# Shaping a minibinder for a Finegoldia magna nitroreductase-domain protein

The target is a nitroreductase domain-containing protein from Finegoldia magna, and the sequence used here may cover only one of its domains.

Target sequence: MNKQDNIIVAISDDSTMDNLLNAIRKHLNNDCYNGFYNCKNMILLLSPSDNRNRKFDCGCIMQNMMLKACELNVANVWINQFYDSYNSEPIREFLKSLDIDSKYEITCALALGYSDEQPKNKPNKFITKFI

Starting minibinder, 94 residues: QSSPPPPPSNVSKRHLVKIILAMAKAAERLGLDPDDFRIIFVIPPDELDEFPSIILDLLAETDFSGVTLTFTFIASDDGDYFDEFEFDFSDDFQ

Computed backbone of the complex, before any changes:
Amino acid sequence: MNKQDNIIVAISDDSTMDNLLNAIRKHLNNDCYNGFYNCKNMILLLSPSDNRNRKFDCGCIMQNMMLKACELNVANVWINQFYDSYNSEPIREFLKSLDIDSKYEITCALALGYSDEQPKNKPNKFITKFI
Amino acid sequence: QSSPPPPPSNVSKRHLVKIILAMAKAAERLGLDPDDFRIIFVIPPDELDEFPSIILDLLAETDFSGVTLTFTFIASDDGDYFDEFEFDFSDDFQ
């Protein structure tokens, strides 16, 4: 069986968004980091750390969520700070605060928000590569 | 008279659920069972009552027959988490 348990965490709460931002700031040792562009919503994809397919599955899933967001005129940005190994102790403490098993890592993150008055001729899609 | 762009606003609950349901359909196309995904919403306490009805409405519009989807809701009050509850969505669409 090649199926693996995955967790999707959809955050709509300002305090939780701040907690996640603070965790990344501690990891980077950079109190001024603001790579979330003050977004109000985040979707995190968590996979077990021993899932060999997690980055491939993450990419395909993220692409589909980003395409739906574009269809709905929801601004969306793939947060690249989780791409290779942003699962340091501050990130693990954040996940533990949500009662998430320590075997899980953040594999992908999608920041969401409305930019509903922006022109359509700006980049309107973020597409991950299929493998 | 062009003012600075407004600050980002919350994505509507309906749009957020539509995006999550697109994930479930994508998982199905990849050969991943949507039941292998646990979906957790971390939301303000005063929004807990709205999400289940939105999910049910949107699932009624979507062909997920024969699939059980499990949603967990965590209420966040200033970063303190409480009132975790879960519902399975299968019998409402069968």

The target's site includes a strand running from N6 to I11, a helical face from D57 to L72, and nearby loops bearing residues such as D13, K40 and Y114. The binder pairs its first strand with the target's strand and lays its first helix along the helical face. Every structure and binding outcome described here is computed, not measured.

Each variant is made from the current lead, the best design so far, and compared with it. Replacements always refer to the binder.

## I39V

Does I39V, in the binder's first strand, help or hurt binding?

Prediction: Neither.

I39 only grazes target I8, whereas valine packs against it. Both side chains are hydrophobic and suit a strand, which may explain why they are interchangeable. The starting design remains the current lead.

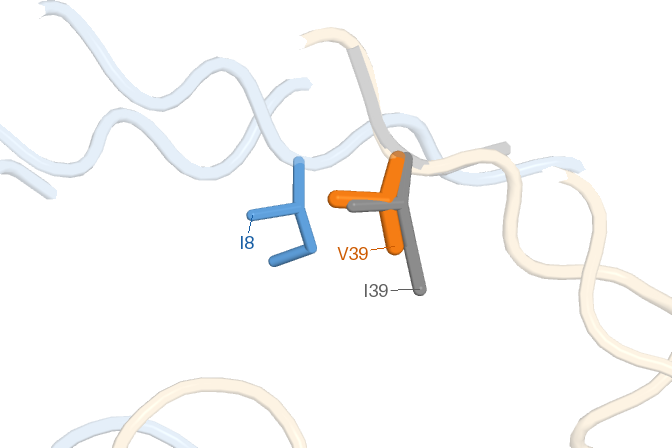
I39V beside target I8, with the old side chain in gray, the new one in orange and target residues in blue. Each close-up shows one of several predicted models, with close polar atoms joined by dashes; some don't hold up in repeat predictions, and the text doesn't count them.

## F37Q

Does F37Q, in the same strand, sacrifice binding strength?

Prediction: No, strength is preserved.

The phenylalanine rests against target N6, I8 and I61. Glutamine gives up the isoleucines but hydrogen-bonds to target Q4 and N6, so polar contacts may compensate for the lost hydrophobic ones. The current lead keeps F37.

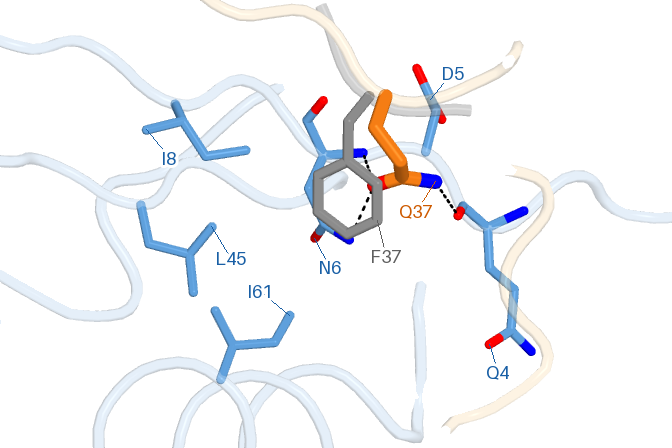
F37Q with target Q4, D5, N6, I8, L45 and I61.

## E84M

How does the loop replacement E84M affect binding strength?

Prediction: Strength is unaffected.

E84 lies near target D99, another negative charge. Methionine removes that pairing but finds no lasting contact of its own. Any repulsion here is probably mild, and E84 stays.

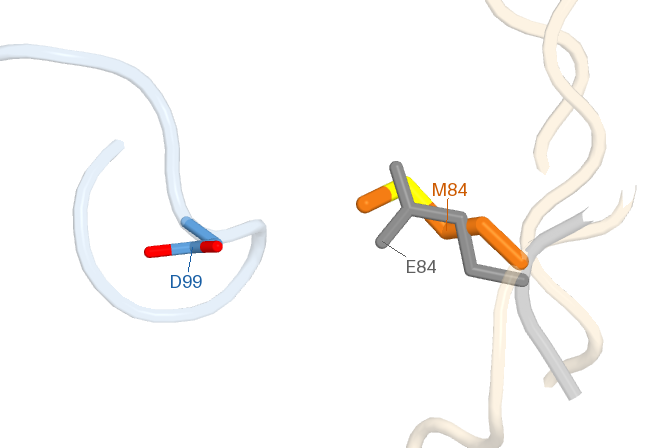
E84M with target D99.

## N10F and P34I

Do N10F and P34I, in separate loops, make a better, worse or equivalent binder?

Prediction: A better binder.

N10 touches only target K40, while the broad phenylalanine ring also reaches target S12, D13, D14 and N41. P34 has no stable partner, but isoleucine lies against target D57. Even polar residues offer carbon surfaces to pack on, so the added coverage plausibly helps, though neither replacement can be credited alone. Both enter the current lead.

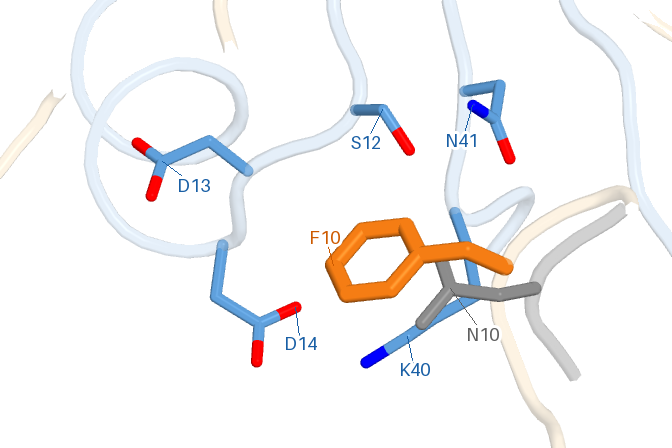
N10F with target S12, D13, D14, K40 and N41.

## F10Y

Does the F10Y variant outperform the current lead?

Prediction: No, performance is on par.

Tyrosine keeps the ring against target S12, D13 and K40, loses N41, and hydrogen-bonds to D14. The new bonding may only repay the cost of taking these polar groups out of water. F10 stays.

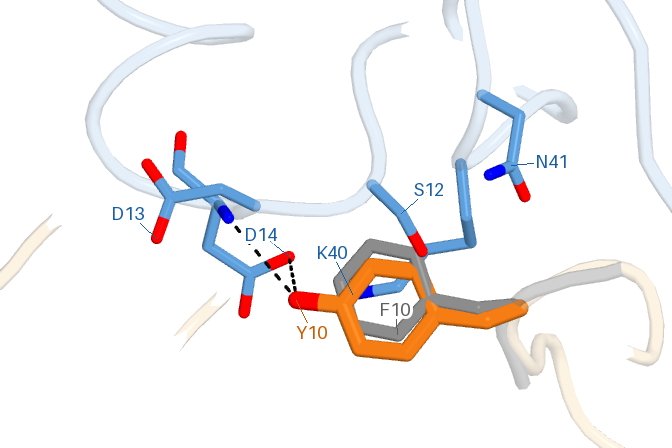
F10Y with target S12, D13, D14, K40 and N41.

## P6K and I20V

Do P6K, near the binder's N-terminus, and I20V, in its first helix, help or hurt binding?

Prediction: Neither.

P6 merely brushes target D116, and lysine forms no persistent contact despite its opposite charge. Valine touches target I43 just as I20 does, so the shorter hydrophobic side chain seems sufficient. Neither replacement is kept.

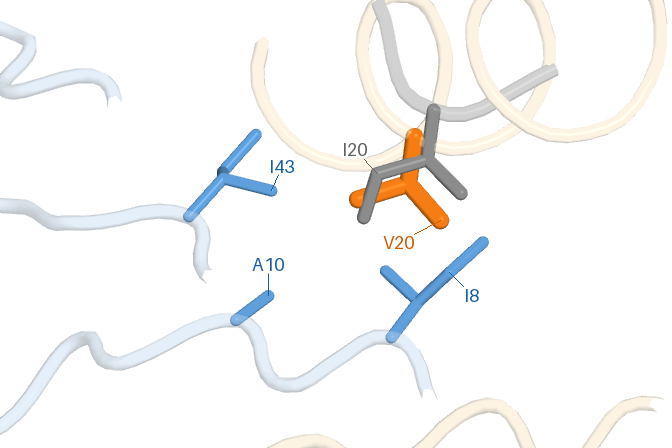
I20V with target I8, A10 and I43.

## S9R and F41Y

Does pairing S9R in the N-terminal loop with F41Y in the first strand sacrifice binding strength?

Prediction: Yes, strength is sacrificed.

S9 skims target K40 and Y114, and arginine skims only Y114. Either ring at position 41 packs against target A10. Elsewhere, binder I34 loses target D57 and binder R29 its hydrogen bond to target N64. These small shifts do not clearly explain the decline or identify the replacement responsible. Both are dropped.

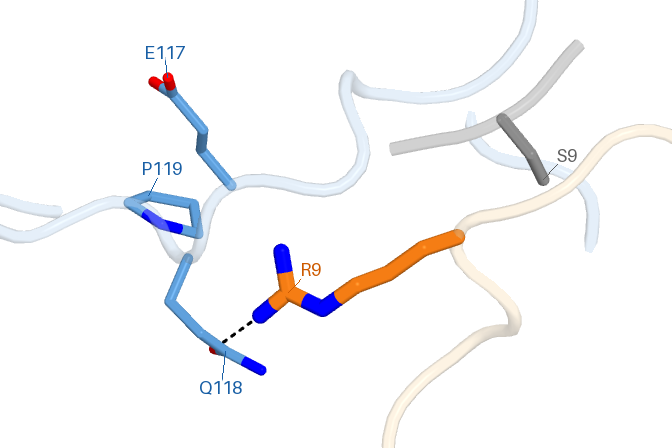
S9R, with the old binder laid onto the new pose, and target E117, Q118 and P119.

## H15E

What impact does H15E, in the first helix, have on binding strength?

Prediction: Strength is unaffected.

Histidine lies against target L72 and V74 and hydrogen-bonds to Y114. Glutamate does the same and also packs against Y114. A carbon stem with a polar tip appears to be enough here. H15 is retained.

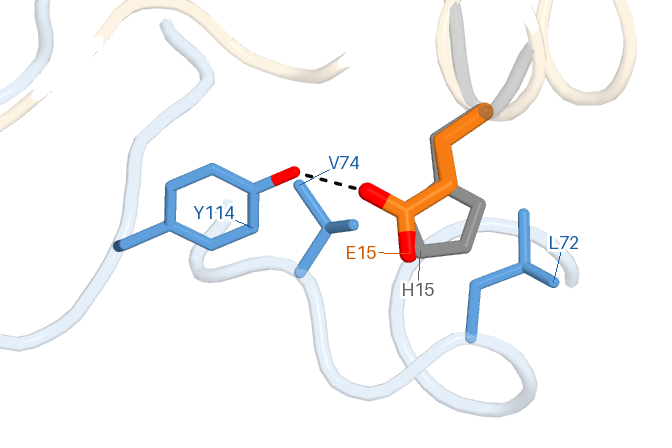
H15E with target L72, V74 and Y114.

## F10D and A26T

Is the variant with F10D in the loop and A26T in the first helix better, worse or equivalent?

Prediction: A worse binder.

Of the ring's partners, aspartate keeps only target K40, and it brings a negative charge toward the acidic target D13 and D14. Threonine preserves alanine's contact with target N64, but its branched side chain is less suited to a helix. Either change could contribute, and the current lead takes neither.

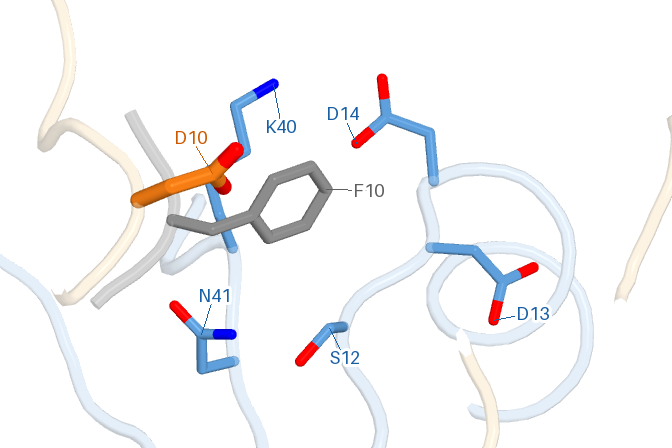
F10D with target S12, D13, D14, K40 and N41.

## S9E

Does the S9E variant outperform the current lead?

Prediction: No, performance is on par.

Like serine, glutamate makes only glancing contact with target K40 and Y114. No salt bridge forms with the lysine, suggesting that a nearby opposite charge is not enough without suitable geometry. S9 stays.

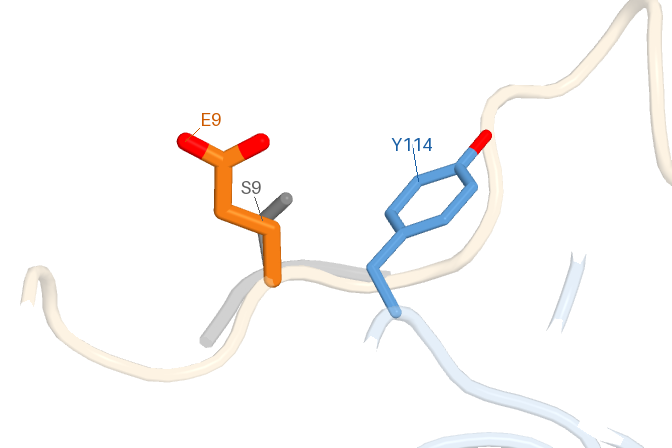
S9E with target Y114.

## V42L

Does V42L, in the first strand, help or hurt binding?

Prediction: Neither.

Valine touches target T16 and L98. Leucine trades T16 for target V9, I11 and F94, while the backbone hydrogen bonds to target A10 and S12 persist. The strand pairing may matter more than the extra hydrophobic reach. V42 remains.

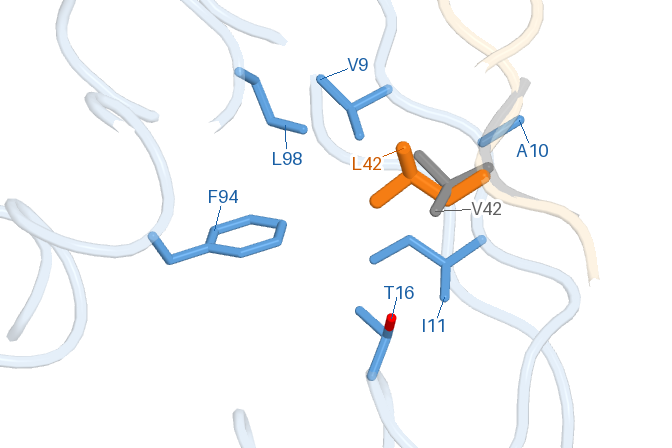
V42L with target V9, A10, I11, T16, F94 and L98.

## A22D and M23R

Do A22D and M23R, neighbors in the first helix, sacrifice binding strength?

Prediction: Yes, strength is sacrificed.

Aspartate lies against target K68 as alanine does, without forming a salt bridge. M23 packs against target I8, I61 and M65; arginine loses M65 and hydrogen-bonds to target Q4. Farther away, binder F10 slips off target S12, D13 and D14. Placing a charge in the hydrophobic patch is a plausible cost, but the aspartate may share responsibility. Both are discarded.

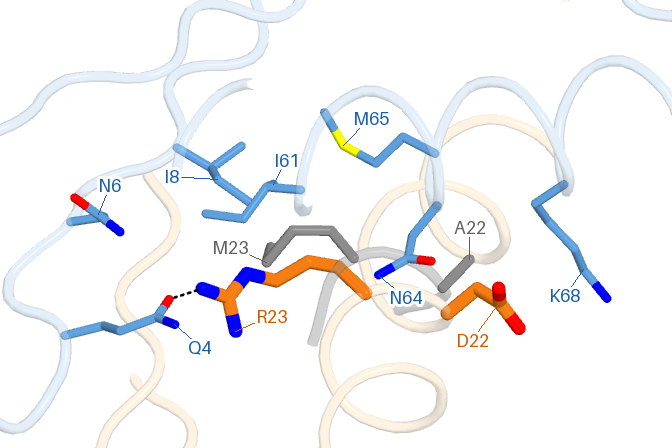
M23R and A22D with target Q4, N6, I8, I61, N64, M65 and K68.

## K18E

How does the charge reversal K18E, in the first helix, affect binding strength?

Prediction: Strength is unaffected.

Both residues rest against target L72. That contact probably uses the carbon stem they share, leaving the charge with little influence. The current lead keeps K18.

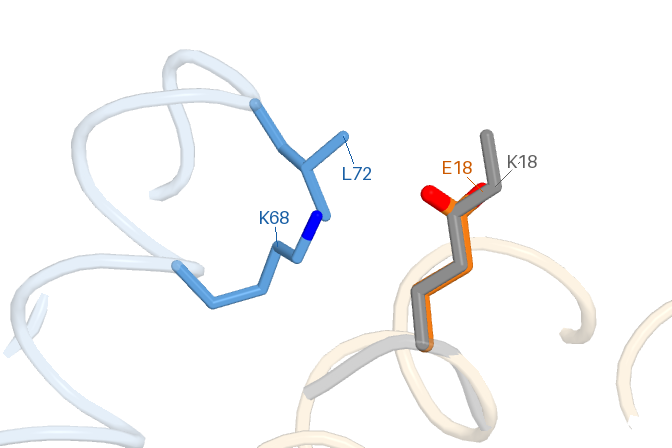
K18E with target K68 and L72.

## A22V and D35F

Do A22V in the first helix and D35F in the following loop give a better, worse or equivalent binder?

Prediction: An equivalent binder.

Valine keeps alanine's contact with target K68 and adds N64. D35 grazes target K3, and phenylalanine only grazes Q4, so the ring seems to find little surface to cover. Neither is carried forward.

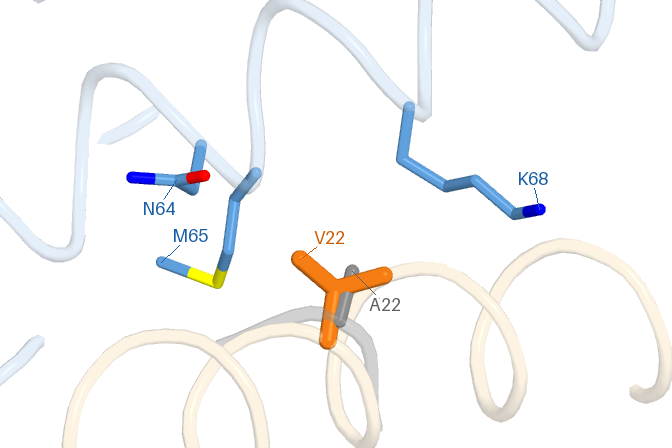
A22V with target N64, M65 and K68.

## F10L and D36Q

Does the variant with F10L in the loop and D36Q in the first strand outperform the current lead?

Prediction: No, performance is on par.

Leucine holds target S12 and K40 but lets go of D13, D14 and N41. Glutamine keeps aspartate's contact with target D5 and shows a backbone hydrogen bond to target N6, while binder S9 gains one to target Y114. A ring is apparently not essential at position 10, although these gains could mask a loss. The current lead is unchanged.

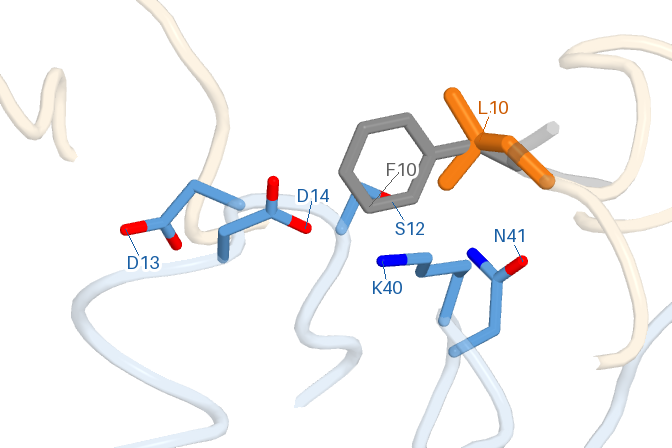
F10L with target S12, D13, D14, K40 and N41.

## M23G

Does M23G, in the first helix, help or hurt binding?

Prediction: It helps.

Methionine packs against target I8, I61 and M65, whereas glycine, with no side chain, hardly reaches I61 and M65. Its neighbors take up the surface: binder I20 now touches target I8, and binder A27 touches target I61. Glycine usually destabilizes helices, but here the missing bulk may let the helix settle closer to the target. M23G joins the current lead.

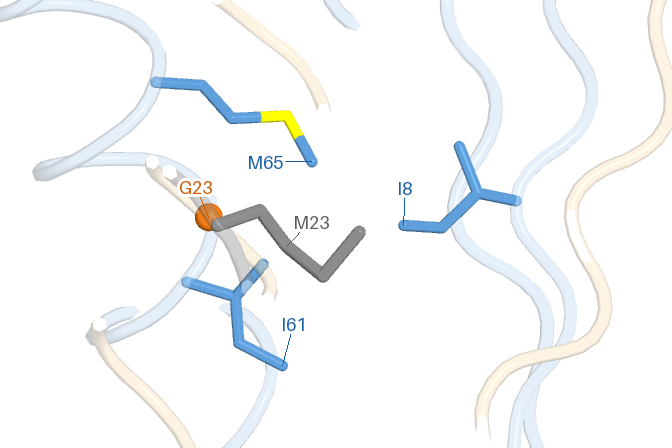
M23G with target I8, I61 and M65.

## D36S and F37W

Do D36S and F37W, both in the first strand, sacrifice binding strength?

Prediction: No, strength is preserved.

Tryptophan keeps phenylalanine's contacts with target N6, I8 and I61 and extends to L45. Serine loses the backbone hydrogen bond that D36 makes to target N6, and binder I34 leaves target D57. The gains and losses may cancel, and neither replacement is adopted.

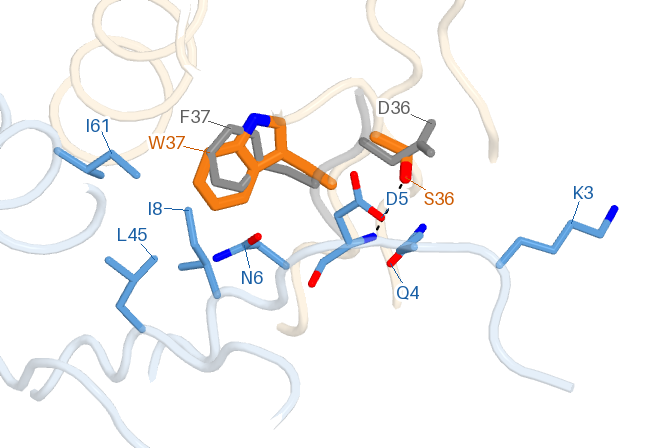
F37W and D36S with target K3, Q4, D5, N6, I8, L45 and I61.

## L30A and F37M

What impact do L30A in the first helix and F37M in the first strand have on binding strength?

Prediction: Strength is unaffected.

Alanine largely withdraws from target C60, which leucine packs against. Methionine keeps target I8 but gives up N6 and I61. Together with the glutamine and tryptophan variants, this suggests that position 37 accepts varied side chains. The current lead keeps L30 and F37.

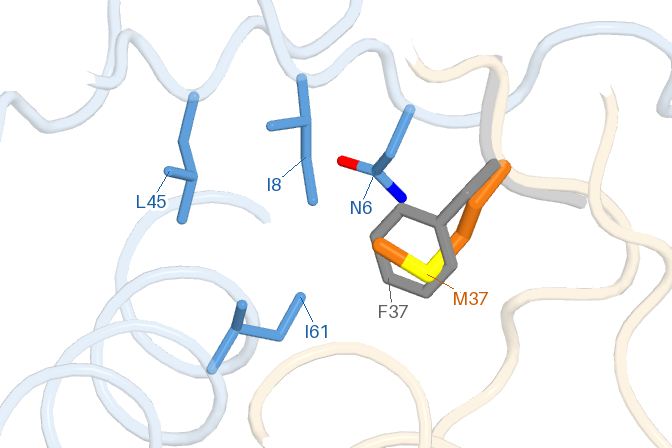
F37M with target N6, I8, L45 and I61.

## The resulting design

The best design overall carries N10F, P34I and M23G. It is predicted to bind better than the starting design, and its interface is modelled with confidence.

Final sequence: QSSPPPPPSFVSKRHLVKIILAGAKAAERLGLDIDDFRIIFVIPPDELDEFPSIILDLLAETDFSGVTLTFTFIASDDGDYFDEFEFDFSDDFQ

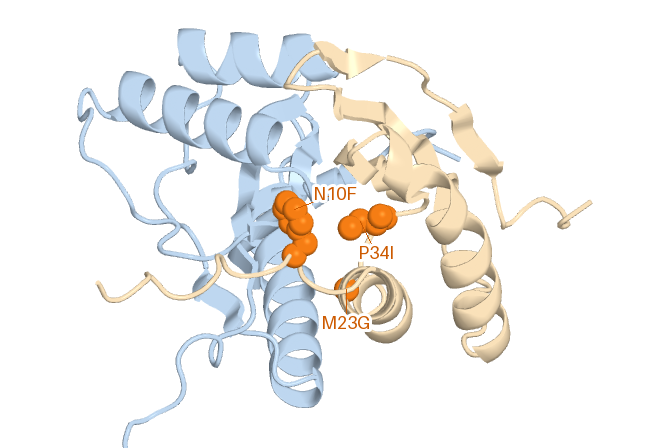
The whole final complex, with the target in pale blue, the binder in pale orange and the side chains that differ from the start as orange spheres.

## What this target wants from a binder

The predictions favor a paired strand beside a closely fitting helix. Binder R38, I40 and V42 make backbone hydrogen bonds along target N6, I8, A10 and S12. Hydrophobic V11, L16, I19 and I20 cover a surface that includes target I43, M65, L72, V74 and L112. Polar side chains line the edges, with binder H15 bonding to target Y114, and binder S76 and Y81 to target T16. Many of these positions are never varied, so their importance is inferred from contacts alone.

The clearest predicted preference is for glycine over methionine at binder position 23, facing target I61 and M65. The predictions also favor a large uncharged side chain at position 10 together with isoleucine at position 34. Positions 15, 18, 37, 39 and 42 tolerate the alternatives tried, and extra contacts there bring no computed gain.

The combinations to avoid, on these predictions, are F10D with A26T, A22D with M23R, and S9R with F41Y. Each introduces a charge, though none isolates it as the cause. The first two suggest keeping acidic side chains away from target D13 and D14, and bulky charged ones out of the patch formed by target I8, I61 and M65.